# Mutating a minibinder against a DOT1 domain-containing protein

The target was a DOT1 domain-containing protein from *Thermodesulforhabdus norvegica*.

Target sequence: MLRSEEFRKIYRYYAELYKIHDEVPYRSTSVGMWAVSRPVSIYYFFQKLNLQGRRLFIDAGSGDGVVVAVASIFTNAVGIEIDPELCTLAAQAYRTLDLANASVICGNYLTLNIYYADTIYIYPDKPFDPLADLLKSKNWSGELWVYGLHFPPRGWTLRATETAGRDRLCVYAI

Starting binder: MLSLEEYLALVPDADEEERIIIVPAGSDSDITRIVVRPKDPDTLEVELHYRNGDVPTLEVPREEIRKLR

Computed backbone of the complex, before any changes:
């Protein structure tokens, strides 16, 4: 199956889940706008950053699981989510979409050995110094992919910024 | 697709009595849930939850998992 076909199945699933009827990514409902625009940008970014060349992708705070679903097109992808209702929603999505490489762990990403991954993704709504400091303390050698510009991790080296419209994905390494 | 050992590599070494619930990729697997907890300092106890309701339990030495890290 082509990656673009797999992506369209994922996109359609989450669009229907949130009752988005328009396939144009920038239509304005609070649910529709972010759901349509973010998955398309994420798919573009993961292609540009060669996610298929990576071994294990972890989404720290994976929410409804859409980022993990898209990542699973390219490589092994694990979401970590503390809210059990969101974990259930994500697990149901991966099962319904038959995503062989997508999984979720219900738990706290600060307590798991996420250093086993070569790529860690976060979409922060606040500073995430505990995660950033923990990874530094382990001398972790992977890449930290941070969505948006608002919460850069202190003491990390910015390697790249990918842009899709207003969306940004920032690649950091120690 | 991750193997059981690869999932277990994410389990912390130090947490006493804490359960970790893993919902693995389900496309070709009858396993719907993996529940992991410490048994003792050298051993994890792993429940494999099957679609049919069976829940066999394995004991996995932590040393086998440390080799992956």
């Amino acid at each position: 199956m082509l990656r673009s076909e797999e992506f369209r199945k994922i996109y359609r699933y989450y669009a229907e889940l949130y009752k988005i009827h328009d396939e144009v990514p920038y239509r304005s409902t609070s649910v529709g706008m972010w759901a349509v625009s973010r998955p398309v940008s994420i798919y573009y970014f993961f292609q540009k950053l060669n996610l298929q060349g990576r071994r294990l992708f972890i989404d720290a705070g994976s929410g409804d699981g859409v980022v993990v679903a898209v990542a699973s097109i390219f490589t092994n992808a694990v979401g970590i989510e503390i809210d059990p209702e969101l974990c259930t929603l994500a697990a149901q999505a991966y099962r319904t979409l038959d995503l062989a490489n997508a999984s979720v762990i219900c738990g706290n990403y600060l307590t798991l050995n996420i250093y086993y991954a070569d790529t860690i993704y976060i979409y922060p709504d606040k500073p995430f110094d505990p995660l950033a400091d923990l990874l530094k303390s382990k001398n972790w050698s992977g890449e930290l992919w941070v969505y948006g510009l608002h919460f850069p991790p202190r003491g990390w080296t910015l390697r790249a910024t990918e842009t899709a419209g207003r969306d940004r994905l920032c690649v950091y390494a120690i | 697709m991750l193997s059981l050992e690869e999932y277990l590599a994410l389990v912390p070494d130090a947490d006493e009595e804490e359960r970790i619930i893993i919902v693995p990729a389900g496309s070709d697997s009858d396993i719907t849930r993996i529940v992991v907890r410490p048994k003792d300092p050298d051993t994890l106890e792993v429940e494999l939850h099957y679609r049919n309701g069976d829940v066999p339990t394995l004991e996995v030495p932590r040393e086998e998992i440390r080799k992956l890290r």

All structures and binding effects here were computed, and confirming them would take experiments.

## 1. Glycine in place of Pro24

The binder's Pro24, in a loop, only grazed target Ala102 and Ser103. The glycine candidate was predicted to bind about as tightly as the start, which remained the working design. Gly24 made a backbone hydrogen bond to target Ala102, but binder Ile21 lost its bond to target Cys106. These and other contact changes may have cancelled out.

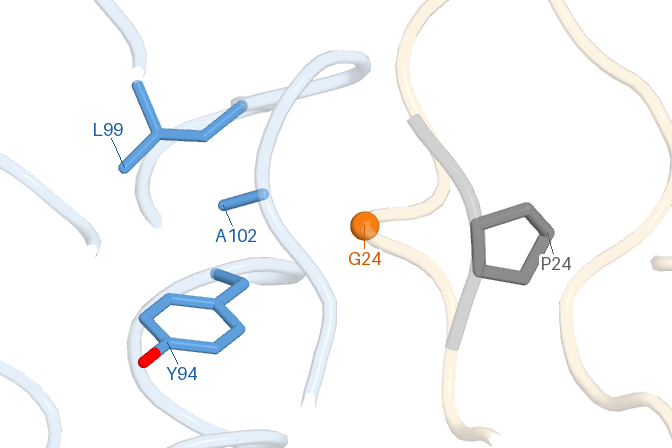
Glycine (orange) in place of Pro24 (gray) near target Tyr94, Leu99 and Ala102 (blue), with the old binder overlaid on the new pose. In every panel, a dashed line is a polar contact in that particular model; only those that persist from model to model count as bonds in the text.

## 2. Alanine in place of Val23

Val23, on the binder's first strand, rested against target Ala91 and Val104. Alanine matched the working design in predicted binding and was not kept. The packing disappeared but the backbone hydrogen bond to Val104 survived, suggesting that strand pairing mattered more than valine's side chain.

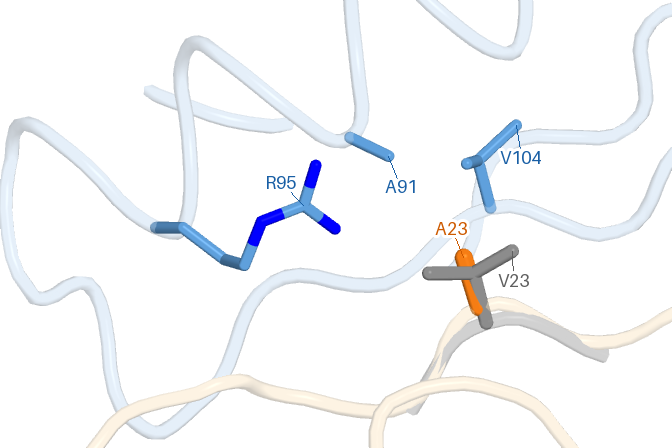
Alanine in place of Val23, near target Ala91, Arg95 and Val104.

## 3. Glutamine in place of Leu68

Leu68, in the binder's second helix, scarcely reached target Tyr116. The mutation was expected to leave the complex about as stable, and was set aside. Glutamine made the same glancing contact, so probably little was at stake.

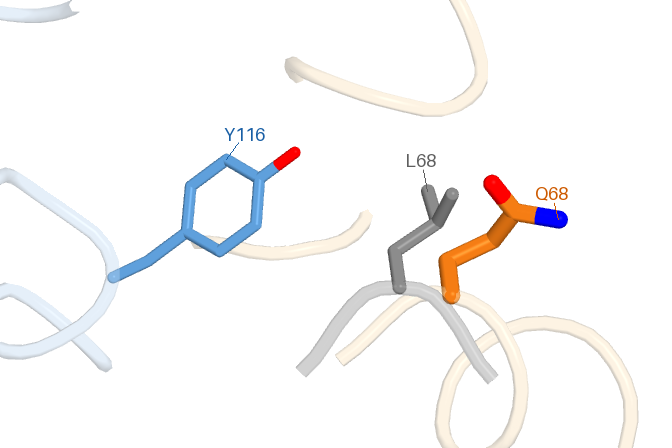
Glutamine in place of Leu68, near target Tyr116.

## 4. Serine in place of Tyr7, methionine in place of Leu68

Tyr7, in the binder's first helix, lay against target Ser103 and hydrogen-bonded to it, while Leu68 brushed target Tyr116. Together the mutations sharply reduced predicted binding and were dropped. No reliable bound arrangement emerged. Losing tyrosine's ring and reach was the likelier cause, since position 68 had tolerated glutamine, but neither mutation was tried alone.

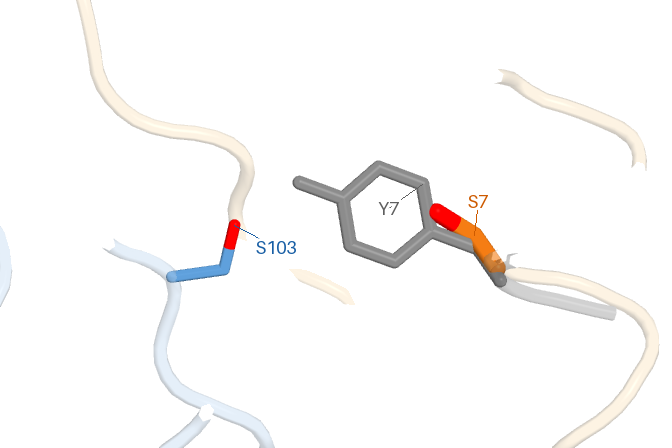
Serine in place of Tyr7, near target Ser103.

## 5. Glutamine in place of Leu10, serine in place of Ile20

The binder's first-helix Leu10 packed against target Ile105 and Tyr116 and shared a backbone hydrogen bond with Asn113. Its first-strand Ile20 touched target Leu112. Given both mutations, expected binding was greatly diminished, and neither was retained. The binder could not be placed with confidence. Polar side chains probably suited these greasy contacts poorly, though each mutation's share was unclear.

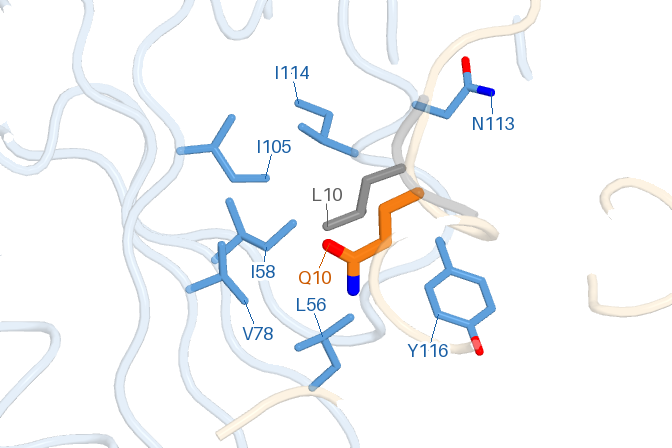
Glutamine in place of Leu10, overlaid on the earlier pose near target Ile105, Asn113 and Tyr116.

## 6. Lysine in place of Pro56, tyrosine in place of Arg66

Neither the binder's loop residue Pro56 nor its second-helix Arg66 touched the target consistently. Relative to the working design, this candidate was modelled as an equivalent binder and was not adopted. The new residues also lacked lasting contacts. Gains elsewhere, including binder Ala25 against target Tyr94, brought no evident benefit.

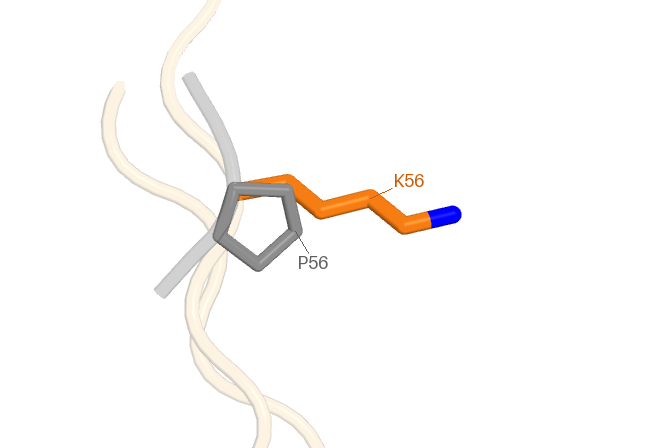
Lysine in place of Pro56, with no target residue close enough to draw.

## 7. Threonine in place of Ile22

Ile22, on the binder's first strand, leaned on target Ile105. The threonine candidate was predicted to bind more loosely and was discarded. The pose shifted: Thr22 met target Ala91 and paired with Val104's backbone, while binder Ile21 lost its bond to target Cys106. A smaller, more polar side chain may have failed to hold the strand against Ile105.

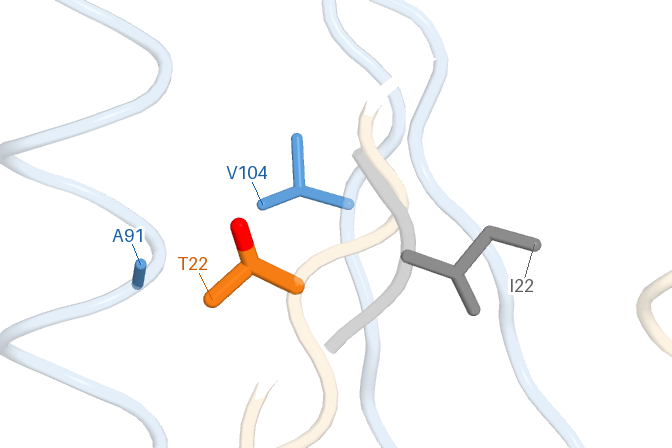
Threonine in place of Ile22 near target Ala91 and Val104, with the old binder overlaid on the new pose.

## 8. Valine in place of Leu10

The binder's Leu10 spanned target Ile105 and Tyr116. Valine underperformed the working design in predicted binding, so leucine stayed. On the target, Val10 kept Ile105 and the Asn113 backbone bond, but traded Tyr116 for Leu112. Its shorter reach was a plausible cause, as was the poorer fit of beta-branched residues in helices.

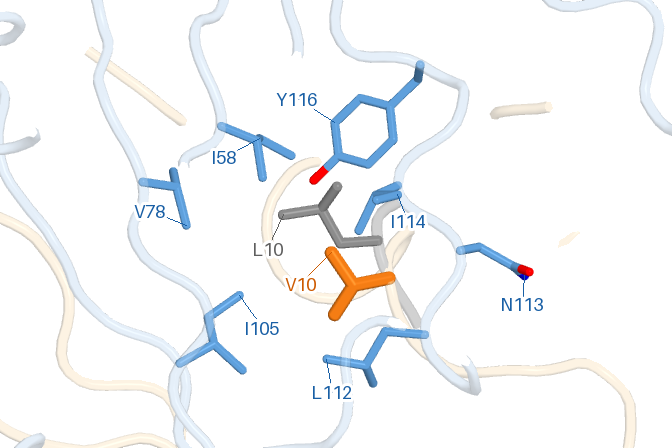
Valine in place of Leu10, near target Ile105, Leu112, Asn113 and Tyr116.

## 9. Leucine in place of Pro12

Pro12, ending the binder's first helix, sat against target Thr111 and Leu112. Leucine was expected to strengthen the complex, and this candidate became the working design.

Leu12 itself only skimmed target Asn113, and binder Ile20 lost target Leu112. However, binder Val11 now packed against target Ile105 and Leu112, and binder Asp13 hydrogen-bonded to Asn113. Proline's ring restricts the backbone, so removing it may have let both neighbours settle onto the target.

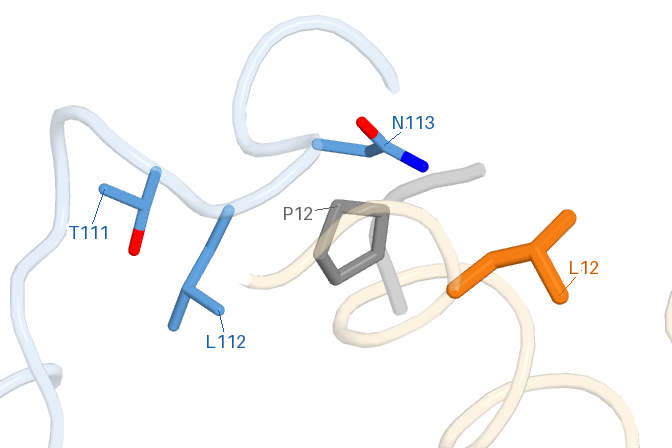
Leucine in place of Pro12, near target Thr111, Leu112 and Asn113.

## 10. Aspartate in place of Glu17, isoleucine in place of Thr32

The binder's Glu17, in a loop, and Thr32, on the second strand, had no persistent target partners. The mutations did not appreciably alter predicted binding and were left behind. Neither replacement engaged the target steadily, which likely explained the tie.

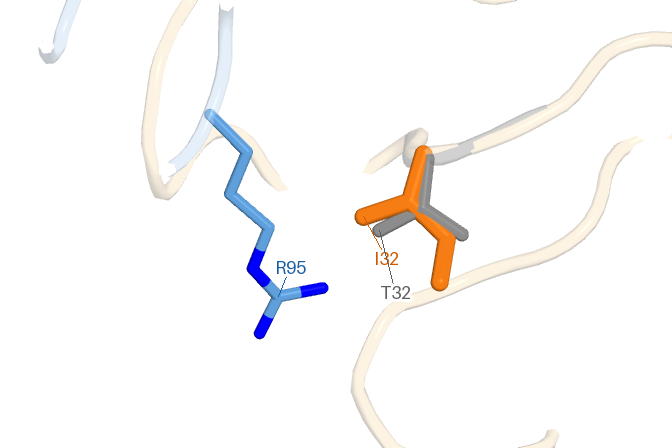
Isoleucine in place of Thr32, near target Arg95.

## 11. Leucine in place of Ile21

The binder's first-strand Ile21 paired with target Cys106 backbone to backbone. Given leucine, expected binding was essentially unaltered, so isoleucine remained. Leu21 preserved that hydrogen bond and added packing against Cys106, apparently worth little.

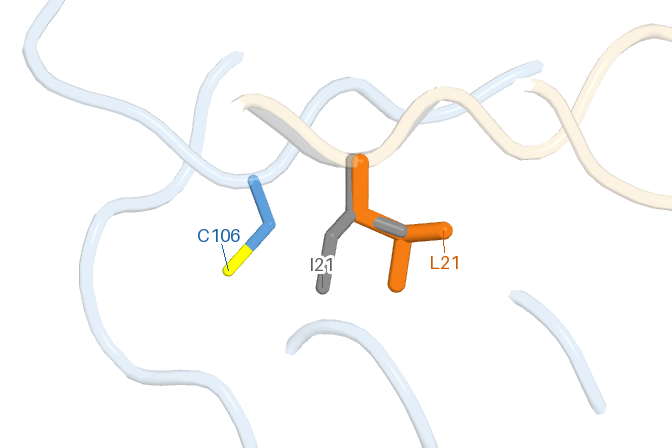
Leucine in place of Ile21, near target Cys106.

## 12. Aspartate in place of Leu10

The binder's Leu10 still lay against target Ile105 and Tyr116. Relative to the working design, aspartate made a far poorer predicted binder and was rejected. There was no trustworthy pose to inspect, but burying a charge against this hydrophobic patch would likely be costly.

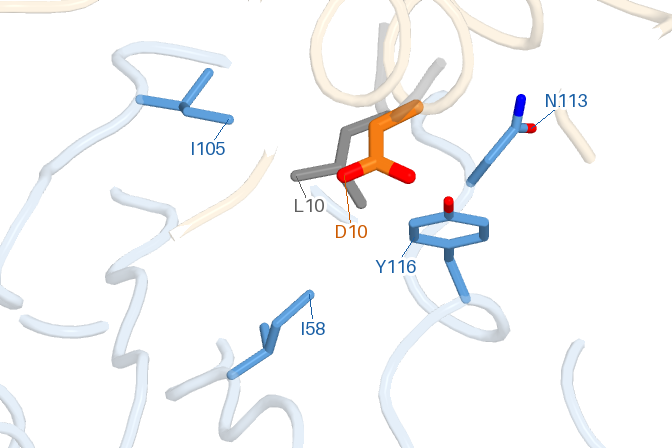
Aspartate in place of Leu10, overlaid on the earlier pose near target Ile58, Ile105, Asn113 and Tyr116.

## 13. Valine in place of Ile21, leucine in place of Ile22

Binder Ile21 hydrogen-bonded to target Cys106, and its neighbour Ile22 contacted target Ile105. The candidate containing both mutations was predicted to bind more loosely and was not kept. Both interactions persisted, so the contacts did not explain the decline. Side-chain shape may have mattered at either position.

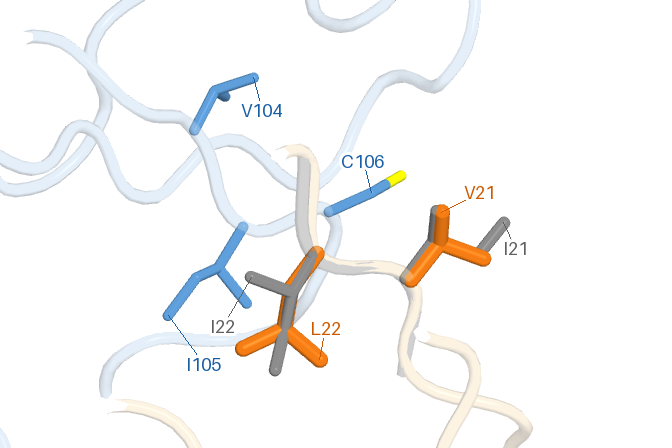
Valine in place of Ile21 and leucine in place of Ile22, near target Val104, Ile105 and Cys106.

## 14. Serine in place of Ala25

Ala25, in a binder loop, touched target Asn101. Serine came out level with the working design in predicted binding and was passed over. It hydrogen-bonded to the backbone of target Ala100 and nestled against Ala100, Asn101 and Ala102. The new bond perhaps only repaid the cost of taking a hydroxyl out of water.

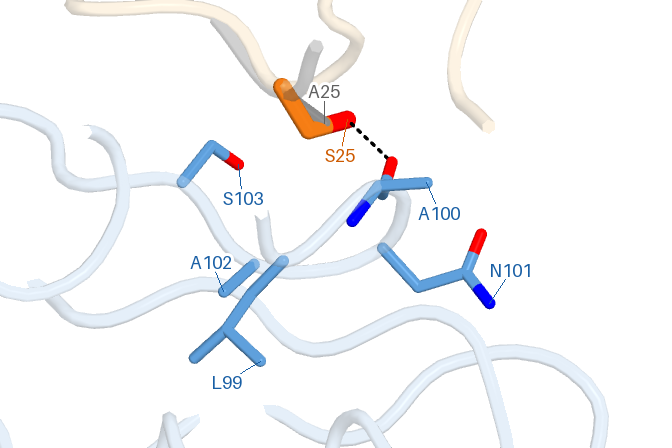
Serine in place of Ala25, near target Ala100, Asn101 and Ala102.

## 15. Methionine in place of Arg69

The binder's C-terminal Arg69 rested on target Tyr116. Methionine was expected to leave the complex much as it was, and arginine stayed. Met69 packed against the same residue, suggesting that this contact needed no positive charge.

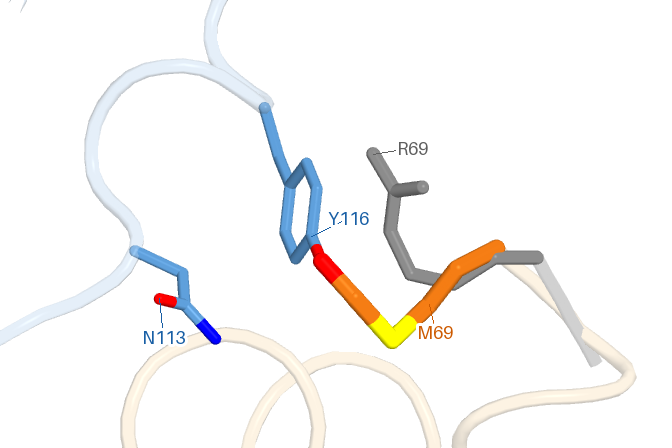
Methionine in place of Arg69, near target Asn113 and Tyr116.

## 16. Glutamine in place of Thr32

The binder's second-strand Thr32 lacked a regular target contact. Glutamine made no clear difference to computed binding and was not carried forward. It just reached target Arg95, and binder Ala25 picked up target Ala102, but both contacts were presumably too marginal to help.

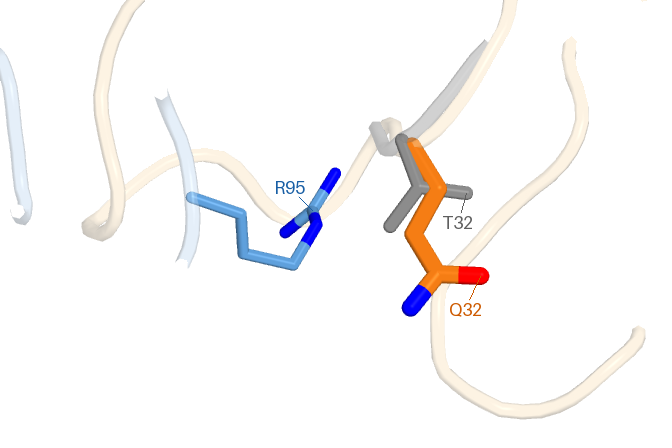
Glutamine in place of Thr32, near target Arg95.

## 17. Methionines in place of Val23 and Pro24

Binder Val23 packed against target Ala91 and Val104, while Pro24 lightly touched target Ala102 and Ser103. Given both methionines, expected binding improved, and they joined the working design.

Met23 kept valine's packing and backbone bond and also reached target Cys87, while Met24 settled against Ser103. Binder Ala25 exchanged target Asn101 for Tyr94, and binder Ser27 gained target Ala100. The long, flexible side chains probably covered this surface more fully, although neither could be credited separately.

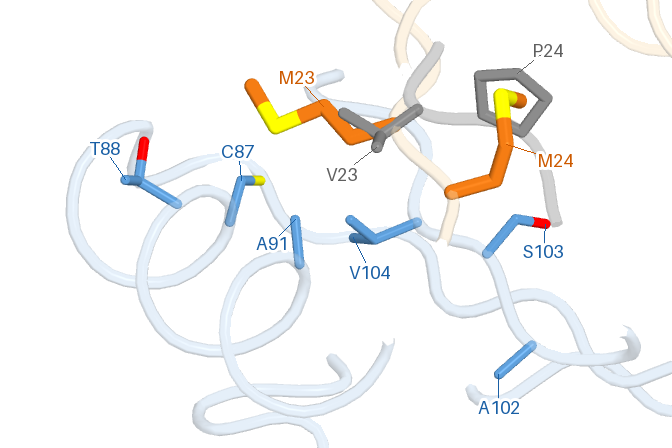
Methionines in place of Val23 and Pro24, near target Cys87, Ala91, Ser103 and Val104.

## What this target wants from a binder

The best design carried leucine in place of Pro12 and methionines in place of Val23 and Pro24, and was predicted to bind far better than the start.

Final binder: MLSLEEYLALVLDADEEERIIIMMAGSDSDITRIVVRPKDPDTLEVELHYRNGDVPTLEVPREEIRKLR

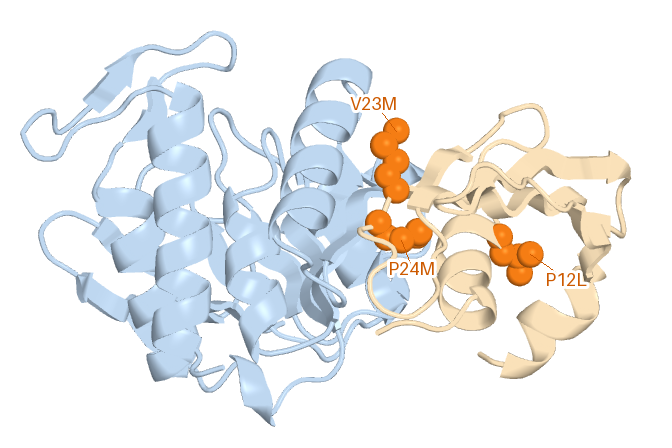
The final complex, with the target pale blue, the binder pale orange and the mutated side chains as orange spheres.

The predictions favored a helix and a strand converging on target Ile105. In the binder's helix, that meant leucine at position 10, reaching target Ile105 and Tyr116, and nonpolar Val11 against target Ile105 and Leu112. Leucine was preferred to proline at 12, apparently for its neighbours' sake. Tyr7 against target Ser103 was probably worth preserving too.

Along the strand, they favored backbone pairing from binder positions 21 and 23 to target Cys106 and Val104, with isoleucine at 22. Methionines at 23 and 24 helped as a pair, extending the packing to target Cys87 and Ser103.

The predictions argued against a shorter or charged residue at binder position 10 and against threonine at 22. They also disfavored Ser7 with Met68, Gln10 with Ser20, and even the conservative Val21 with Leu22. Peripheral mutations offered little, and an extra contact alone did not reliably improve predicted binding.